The binder, an antibody Fv, covers a surface made of a helix, neighboring strands and loops on an SMI1/KNR4 family protein from Pseudomonadota.

Target sequence: MRRYHSHLGRDIVLTGGSARDLAPGQFGVLAIDGGAGGWSVVHKGPDGEVVELNNEMHFELPEEALGFVKELIGLMASEDPAA

Starting binder: VH: QVQLVQSGAEVKKPGSSVKVSCKASGGSLDRYVAGWVRQAPGQGLEWVGSVIPRLNNTNYARKFQGRVTITADKSSNIAYMELTSLRFEDTAVYYCARIKVKESSSSPGGYYVGGVVWGQGTTVTVSS VL: QSALTQPPSASGSPGQSVTISCTGTYNDVEFGDSVSWYQQHAGKVPKLMIFEFSKRPSGVPDRFSGSKSGNTASLTVSGLQAEDEADYYCSSFDILRLKSVFGGGTKLTVL

Predicted starting complex, target first:
């Protein structure tokens, strides 16, 4: 099942499928073995390259993976006065 | 503005460990990347490792893997680098850096260094 | 993993232009995101001069410019001045993987 969550103007794709469900620039939370293998976090770059985040370690719960992605998006948003 | 103040110089024996601190004042480390870069006498800059304090997410240069631990305490606004099993060639100035990450406007979804604040450096001398 | 290769030295006379190259092995996605250039005067901390291949931070003179062509990033210092004499480092930073690498550095001498 594929769902979308928006955070700071960026879509986060929650899917039991593959990183092919991501458009360039999107972050994803992927269920591994329907969630039994945990939840991975990924990013698809502007050139279509997919990078697995969190040093390729999986989260036990989808909420944890989603929280990680939200915090990472917040770090990369223009919250710094110099932005 | 933000300043990074590092702990003082250290003289260590081979085989021992050193832990260098880096405290931010006038700003936060919480939503930045904290990086560690060293420079041996007469040599170039060498990346040691990085941490995102908010996420406790780290990575290290391959040559330091297994000997370095980088941590951050966001509540005290301090980052740390600990290097173990010291060798003579670890003699260097160790810099911390606060790195602002920005998204490219020309390649959305691409990220880049948008600003860097450097600490003053900590000289670590490994001598018998 | 990928080495960034810089010439060990460069020189020019006042008022001339000097270009410093930074060539990498660019077959790994870890190093495709950005190249930055740092200036370091003797005994000083490094200073960010160029980011994202060609952009200048506020306060950096426009005589410092950057470009990219293929697997080579370049820093050009035009209107060379005595205070430009320093070491210059290119750096690549894969932000999402938290991986960085520096070139070996180029000592720029103003003749």
């Amino acid at each position: 099942m594929r769902r979308y969550h928006s955070h700071l103007g960026r879509d986060i794709v929650l899917t039991g499928g593959s990183a092919r469900d991501l458009a360039p620039g999107q972050f994803g939370v992927l269920a591994i073995d329907g969630g039994a293998g945990g939840w991975s976090v990924v990013h698809k770059g502007p050139d279509g390259e997919v990078v697995e985040l969190n040093n390729e370690m999986h989260f036990e719960l989808p909420e944890e993976a989603l929280g990680f992605v939200k915090e990472l998006i917040g770090l990369m948003a223009s919250e710094d006065p110099a932005a | 503005q933000v300043q990074l103040v590092q702990s003082g110089a250290e003289v260590k024996k081979p085989g021992s460990s050193v832990k260098v601190s880096c405290k931010a004042s006038g700003g936060s480390l919480d939503r930045y990347v904290a990086g560690w870069v060293r420079q041996a006498p007469g040599q170039g800059l060498e990346w040691v490792g990085s941490v995102i304090p908010r996420l406790n997410n780290t990575n290290y240069a391959r040559k330091f893997q297994g000997r370095v631990t980088i941590t951050a305490d966001k509540s005290s606004n301090i980052a740390y680098m600990e290097l173990t099993s010291l060798r003579f060639e670890d003699t260097a100035v160790y810099y911390c850096a606060r790195i602002k990450v920005k998204e490219s406007s020309s390649s959305p979804g691409g990220y880049y260094v948008g600003g860097v604040v450097w600490g003053q450096g900590t000289t670590v001398t490994v001598s018998s | 993993q990928s080495a960034l290769t810089q010439p060990p030295s460069a020189s020019g006379s006042p008022g001339q232009s000097v270009t410093i190259s930074c060539t990498g092995t660019y077959n790994d996605v870890e190093f495709g995101d950005s190249v930055s250039w740092y200036q370091q005067h003797a005994g000083k901390v490094p200073k960010l001069m160029i980011f994202e291949f060609s952009k200048r931070p506020s306060g950096v003179p426009d005589r410092f410019s950057g470009s990219k062509s293929g697997n080579t990033a370049s820093l050009t210092v035009s209107g060379l001045q005595a205070e430009d004499e320093a070491d210059y480092y290119c750096s690549s930073f894969d932000i999402l993987r938290l991986k960085s690498v520096f070139g070996g550095g180029t000592k720029l001498t103003v003749l």

Every structure here is computed, and every binding outcome is inferred from those models rather than measured. Numbering runs sequentially along each chain. Each variant is made from the best design so far, called the reference, and compared with it.

True or false: heavy-chain Asn57Leu + heavy-chain Gly109Asp + light-chain Leu96Ile changes predicted binding very little. False; it deteriorates. Heavy-chain Leu57 settles against target Leu53 and Phe68, and light-chain Ile96 adds target Phe27, but heavy-chain position 109 loses its backbone hydrogen bond to target His43. The pose also shifts, and no single replacement can be blamed.

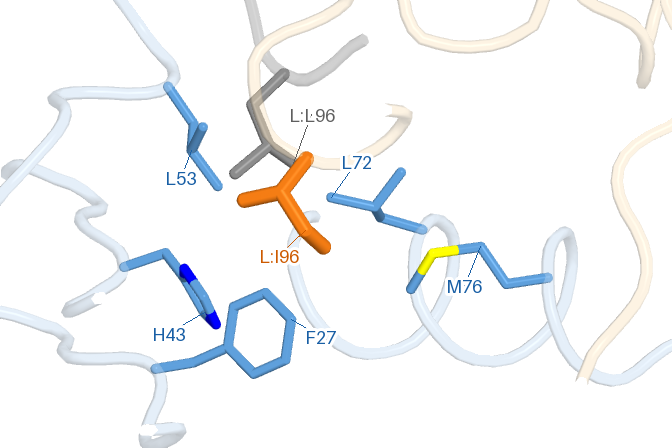
Light-chain Leu96Ile, with the old side chain gray, the new one orange, and target Phe27, His43, Leu53, Leu72 and Met76 blue. These views use one predicted model apiece and draw its polar contacts as dashes; a bond that most other predictions lack is treated as absent in the text.

Could heavy-chain Ile52Phe give the binder a tighter hold? No, a looser hold is predicted. The ring keeps isoleucine's contact with target Leu75 and adds Leu72, but light-chain Arg97 loses its salt bridge to target Glu49, and heavy-chain Tyr111 leaves target His43. The extra bulk may unsettle contacts elsewhere.

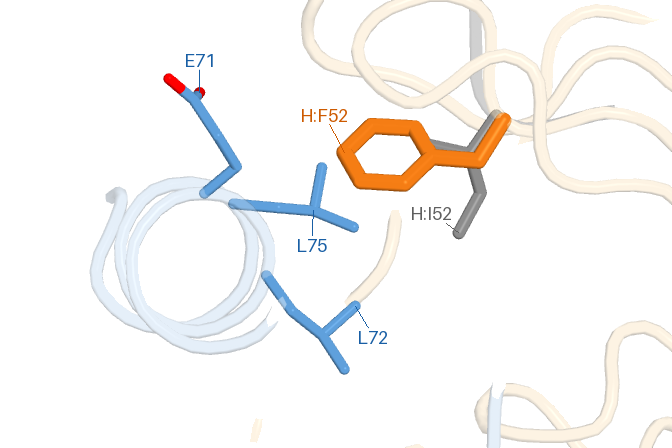
Heavy-chain Ile52Phe beside target Glu71, Leu72 and Leu75.

True or false: heavy-chain Leu55Phe is predicted to bind less tightly than the reference. True. This CDR-H2 leucine rests against Phe68, Glu71 and Leu72 on the target helix. The variant cannot be placed reliably, so a poor fit for the larger ring is only an inference.

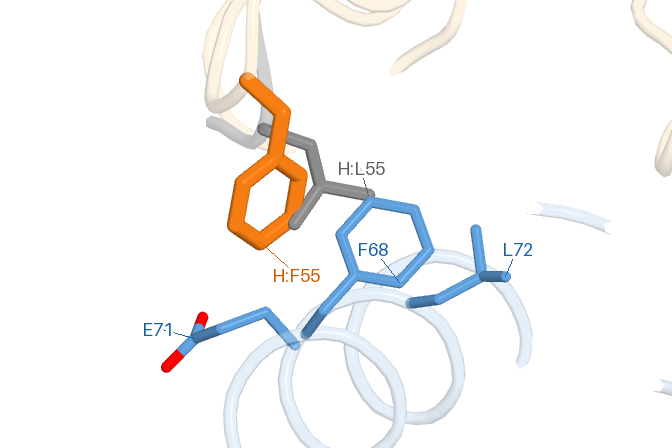
Heavy-chain Leu55Phe with target Phe68, Glu71 and Leu72.

Does heavy-chain Ile52Ala + Leu55Phe + Tyr111Phe strengthen or weaken the modelled complex? It weakens it greatly. The original residues cover the target helix and reach its neighbors Phe27 and His43; the variant has no dependable pose. The drop exceeds that of Leu55Phe alone, suggesting an added cost from trimming the isoleucine, removing the tyrosine hydroxyl, or both.

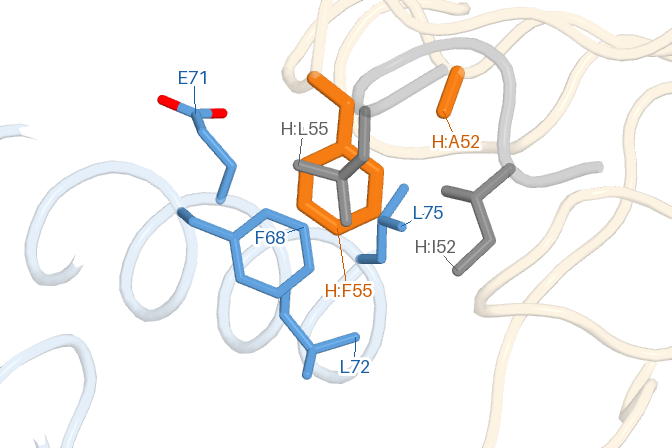
Heavy-chain Leu55Phe + Ile52Ala with target Phe68, Glu71, Leu72 and Leu75.

If built, would light-chain Val29Ile beat the reference at binding? Probably not; they are predicted to be even. Neither side chain at this CDR-L1 position steadily touches the target, and the lost contact between light-chain Leu96 and target Met76 has little apparent cost.

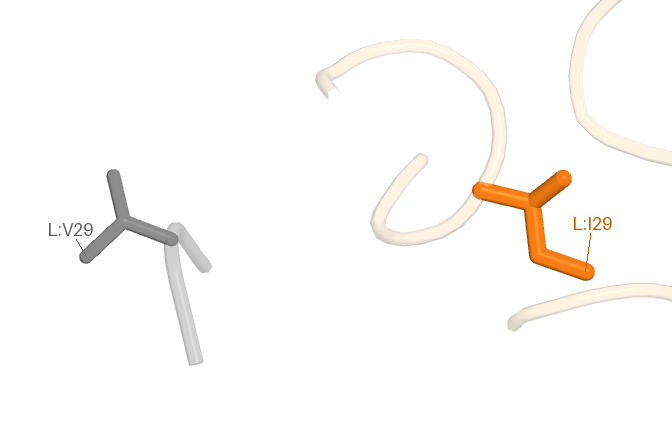
Light-chain Val29Ile, with the old binder laid onto the new pose and no target residue close enough to draw.

True or false: heavy-chain Ser107Trp changes predicted binding very little. True. In CDR-H3, serine lies against target Pro46, which the much larger tryptophan only grazes. Gains and losses elsewhere appear to cancel.

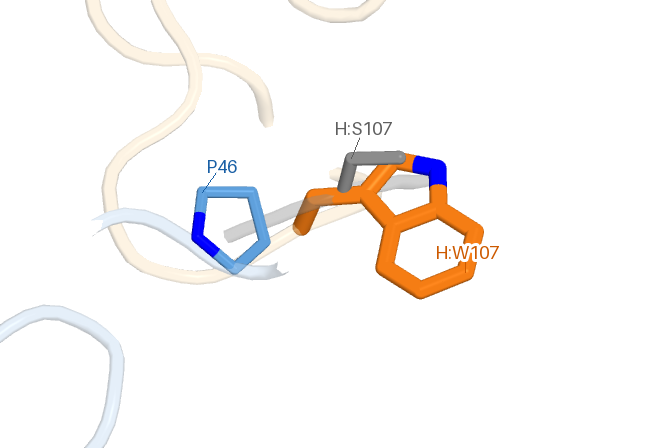
Heavy-chain Ser107Trp near target Pro46.

Could heavy-chain Gly110Val + light-chain Val29Ile + light-chain Arg97Ser tighten the hold? No, the computed hold is looser. In CDR-L3, serine gives up arginine's salt bridge to target Glu49 and most of its contact with target Val51. The other two new residues make no steady contact. Losing arginine is a plausible cause, though it is not isolated here.

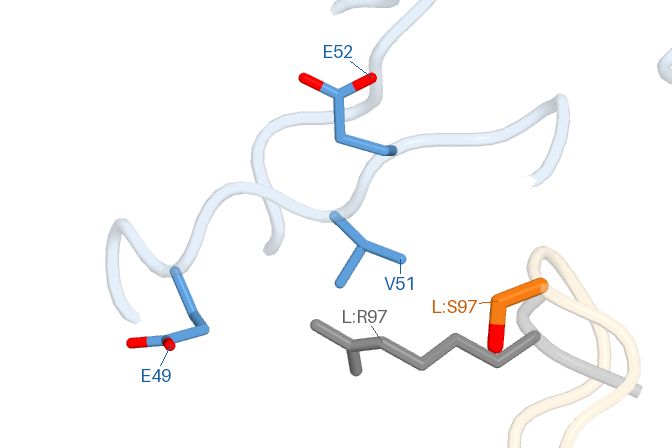
Light-chain Arg97Ser with target Glu49, Val51 and Glu52.

True or false: heavy-chain Glu103Phe binds less tightly than the reference in the models. False; it is predicted to bind more tightly and becomes the reference. Glutamate forms a salt bridge with target Arg10. Phenylalanine instead nestles among target Arg10, Phe27, Ile73, Met76 and Ala77, with a hydrogen bond between its backbone and that of Met76. Covering this largely nonpolar patch seems to outweigh the charge pair and a few contacts lost elsewhere.

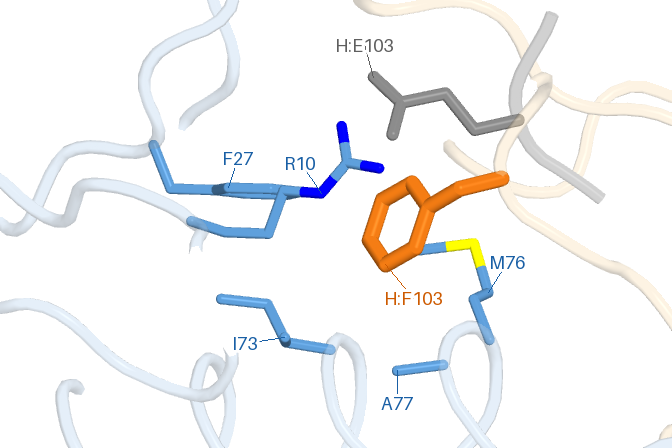
Heavy-chain Glu103Phe with target Arg10, Phe27, Ile73, Met76 and Ala77.

Does light-chain Arg97Tyr strengthen or weaken the predicted complex? It weakens it. Tyrosine preserves the contact with target Val51 but, being uncharged, cannot form the salt bridge to Glu49. This suggests that arginine's charge contributes something packing alone does not.

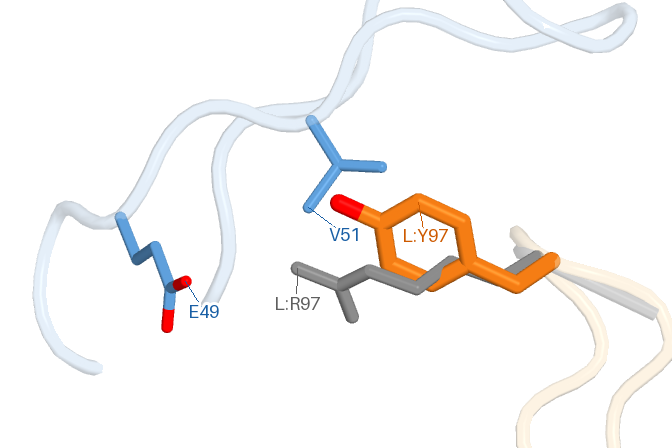
Light-chain Arg97Tyr beside target Glu49 and Val51.

Would heavy-chain Arg31Gly, once built, outdo the reference? Probably not; similar binding is expected. This CDR-H1 arginine only brushes target Glu71 and Leu75, and glycine still brushes Leu75, so the long side chain appears dispensable. The reference stays.

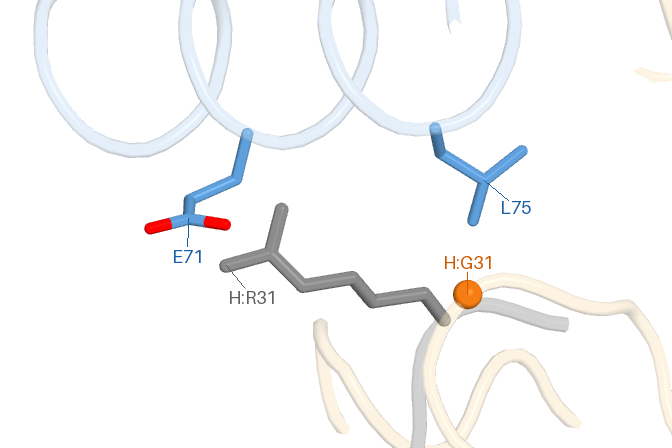
Heavy-chain Arg31Gly near target Glu71 and Leu75.

True or false: heavy-chain Asn59Ile + heavy-chain Phe103Tyr + light-chain Leu96Gly changes predicted binding very little. True, although the pose shifts. Heavy-chain Tyr103 retains only target Arg10 and Phe27, while heavy-chain position 59 still skims target Asn55. Light-chain Gly96 trades packing against target His43, Val51 and Leu53 for a backbone hydrogen bond with Asn55. New CDR-H3 backbone bonds to target His43 may offset the losses, which include the salt bridge to target Glu49. None of these replacements is kept.

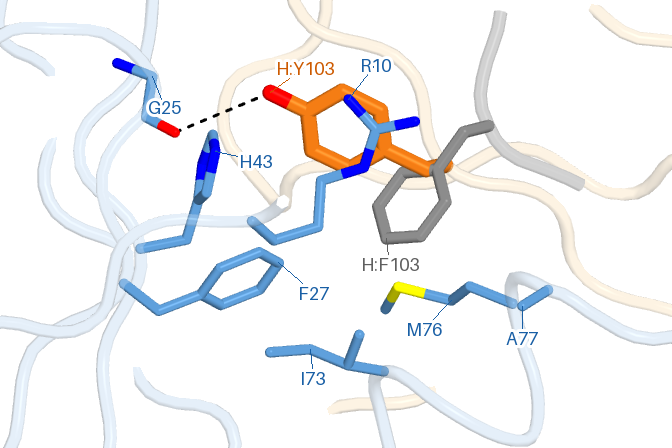
Heavy-chain Phe103Tyr with target residues including Arg10, Phe27, Ile73 and Met76.

Could heavy-chain Leu55Ile give a tighter hold? No, the modelled hold loosens. Both isomers touch target Phe68, Glu71 and Leu72, so the contacts do not explain the result. Branching nearer the backbone may fit less comfortably.

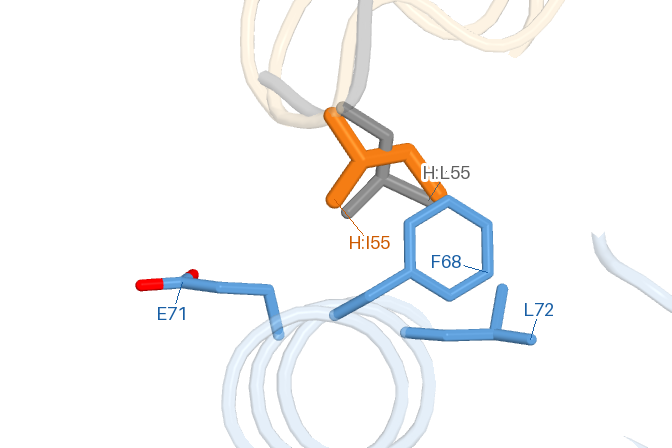
Heavy-chain Leu55Ile beside target Phe68, Glu71 and Leu72.

True or false: heavy-chain Arg31Gly + Lys102Gln + Gly109Phe is expected to bind less tightly than the reference. False; tighter binding is predicted, and all three enter the reference. Where glycine made only glancing contacts, heavy-chain Phe109 lies against target Pro24, Gly25 and Pro46, and proline rings are good partners for aromatic faces. Heavy-chain Gln102, like the lysine, only skims the target, and Arg31Gly was neutral alone. The new ring is the likeliest contributor, but its effect is not isolated.

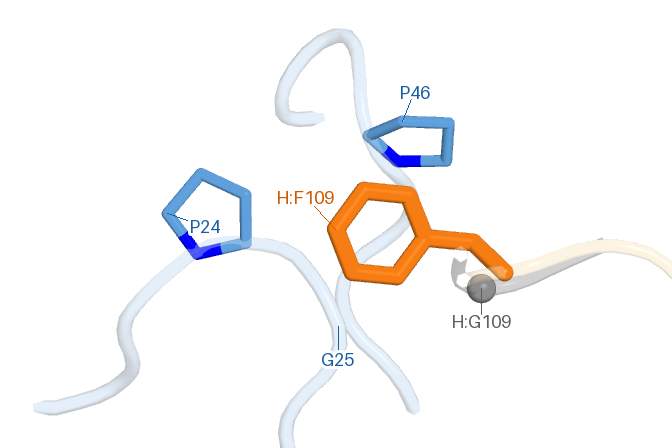
Heavy-chain Gly109Phe with target Pro24, Gly25 and Pro46.

Does light-chain Leu96Tyr strengthen or weaken the computed complex? It strengthens it and is carried forward. Tyrosine keeps leucine's contacts with target His43, Val51 and Leu53 and adds Phe27, Leu72 and Met76. Its broad ring appears to span the space between the target's strands and helix.

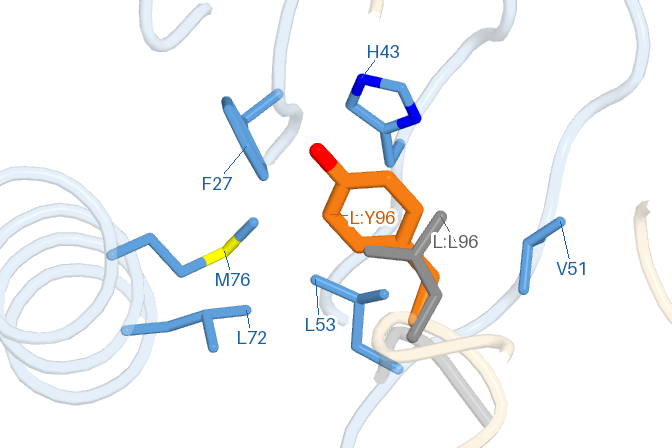
Light-chain Leu96Tyr with target Phe27, His43, Val51, Leu53, Leu72 and Met76.

Assuming heavy-chain Leu55Glu + heavy-chain Pro108Ile + light-chain Arg97Lys were built, would it beat the reference? Probably not; its predicted binding falls far short. In the reference, these positions respectively meet the target helix, hydrogen-bond through the backbone to target Arg10, and pair with target Glu49. No trustworthy pose emerges for the variant. A negative charge among nonpolar residues and beside target Glu71 may be costly, as may losing proline's rigidity.

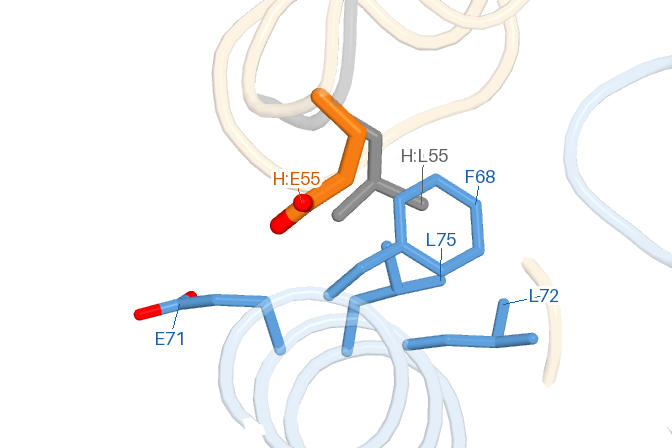
Heavy-chain Leu55Glu, laid onto the earlier design's pose, with target Phe68, Glu71, Leu72 and Leu75.

True or false: heavy-chain Phe103Leu changes predicted binding very little. False; it deteriorates. Leucine keeps target Arg10, Met76 and Ala77 and the backbone hydrogen bond, but misses Ile73. Heavy-chain Tyr111 and light-chain Tyr96 also lose target Met76, suggesting that the ring supports the surrounding packing.

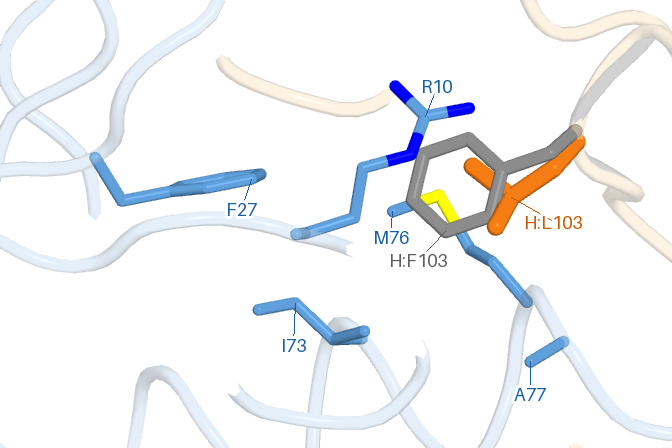
Heavy-chain Phe103Leu with target Arg10, Phe27, Ile73, Met76 and Ala77.

The best design overall combines heavy-chain Arg31Gly + Lys102Gln + Glu103Phe + Gly109Phe with light-chain Leu96Tyr, and is predicted to bind far better than the start.

Final binder: VH: QVQLVQSGAEVKKPGSSVKVSCKASGGSLDGYVAGWVRQAPGQGLEWVGSVIPRLNNTNYARKFQGRVTITADKSSNIAYMELTSLRFEDTAVYYCARIKVQFSSSSPFGYYVGGVVWGQGTTVTVSS VL: QSALTQPPSASGSPGQSVTISCTGTYNDVEFGDSVSWYQQHAGKVPKLMIFEFSKRPSGVPDRFSGSKSGNTASLTVSGLQAEDEADYYCSSFDIYRLKSVFGGGTKLTVL

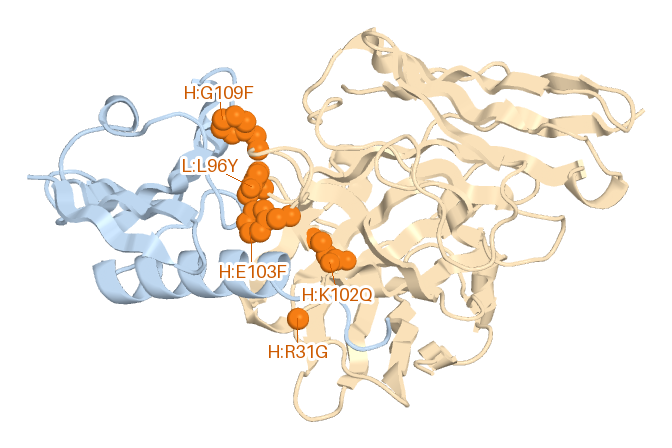
The whole final complex, with the target pale blue, the binder pale orange, and side chains that differ from the start as orange spheres.

Against this target, the predictions favor aromatic side chains where there is a broad surface to receive them: heavy-chain Phe103 by target Ile73 and Met76, light-chain Tyr96 between the strands and helix, and, less certainly, heavy-chain Phe109 against the target's prolines. They also favor keeping heavy-chain Leu55 on the helix and light-chain Arg97 opposite target Glu49. They disfavor phenylalanine at heavy-chain 52 or 55, even the subtle switch to isoleucine at 55, a smaller leucine at heavy-chain 103, and uncharged residues at light-chain 97.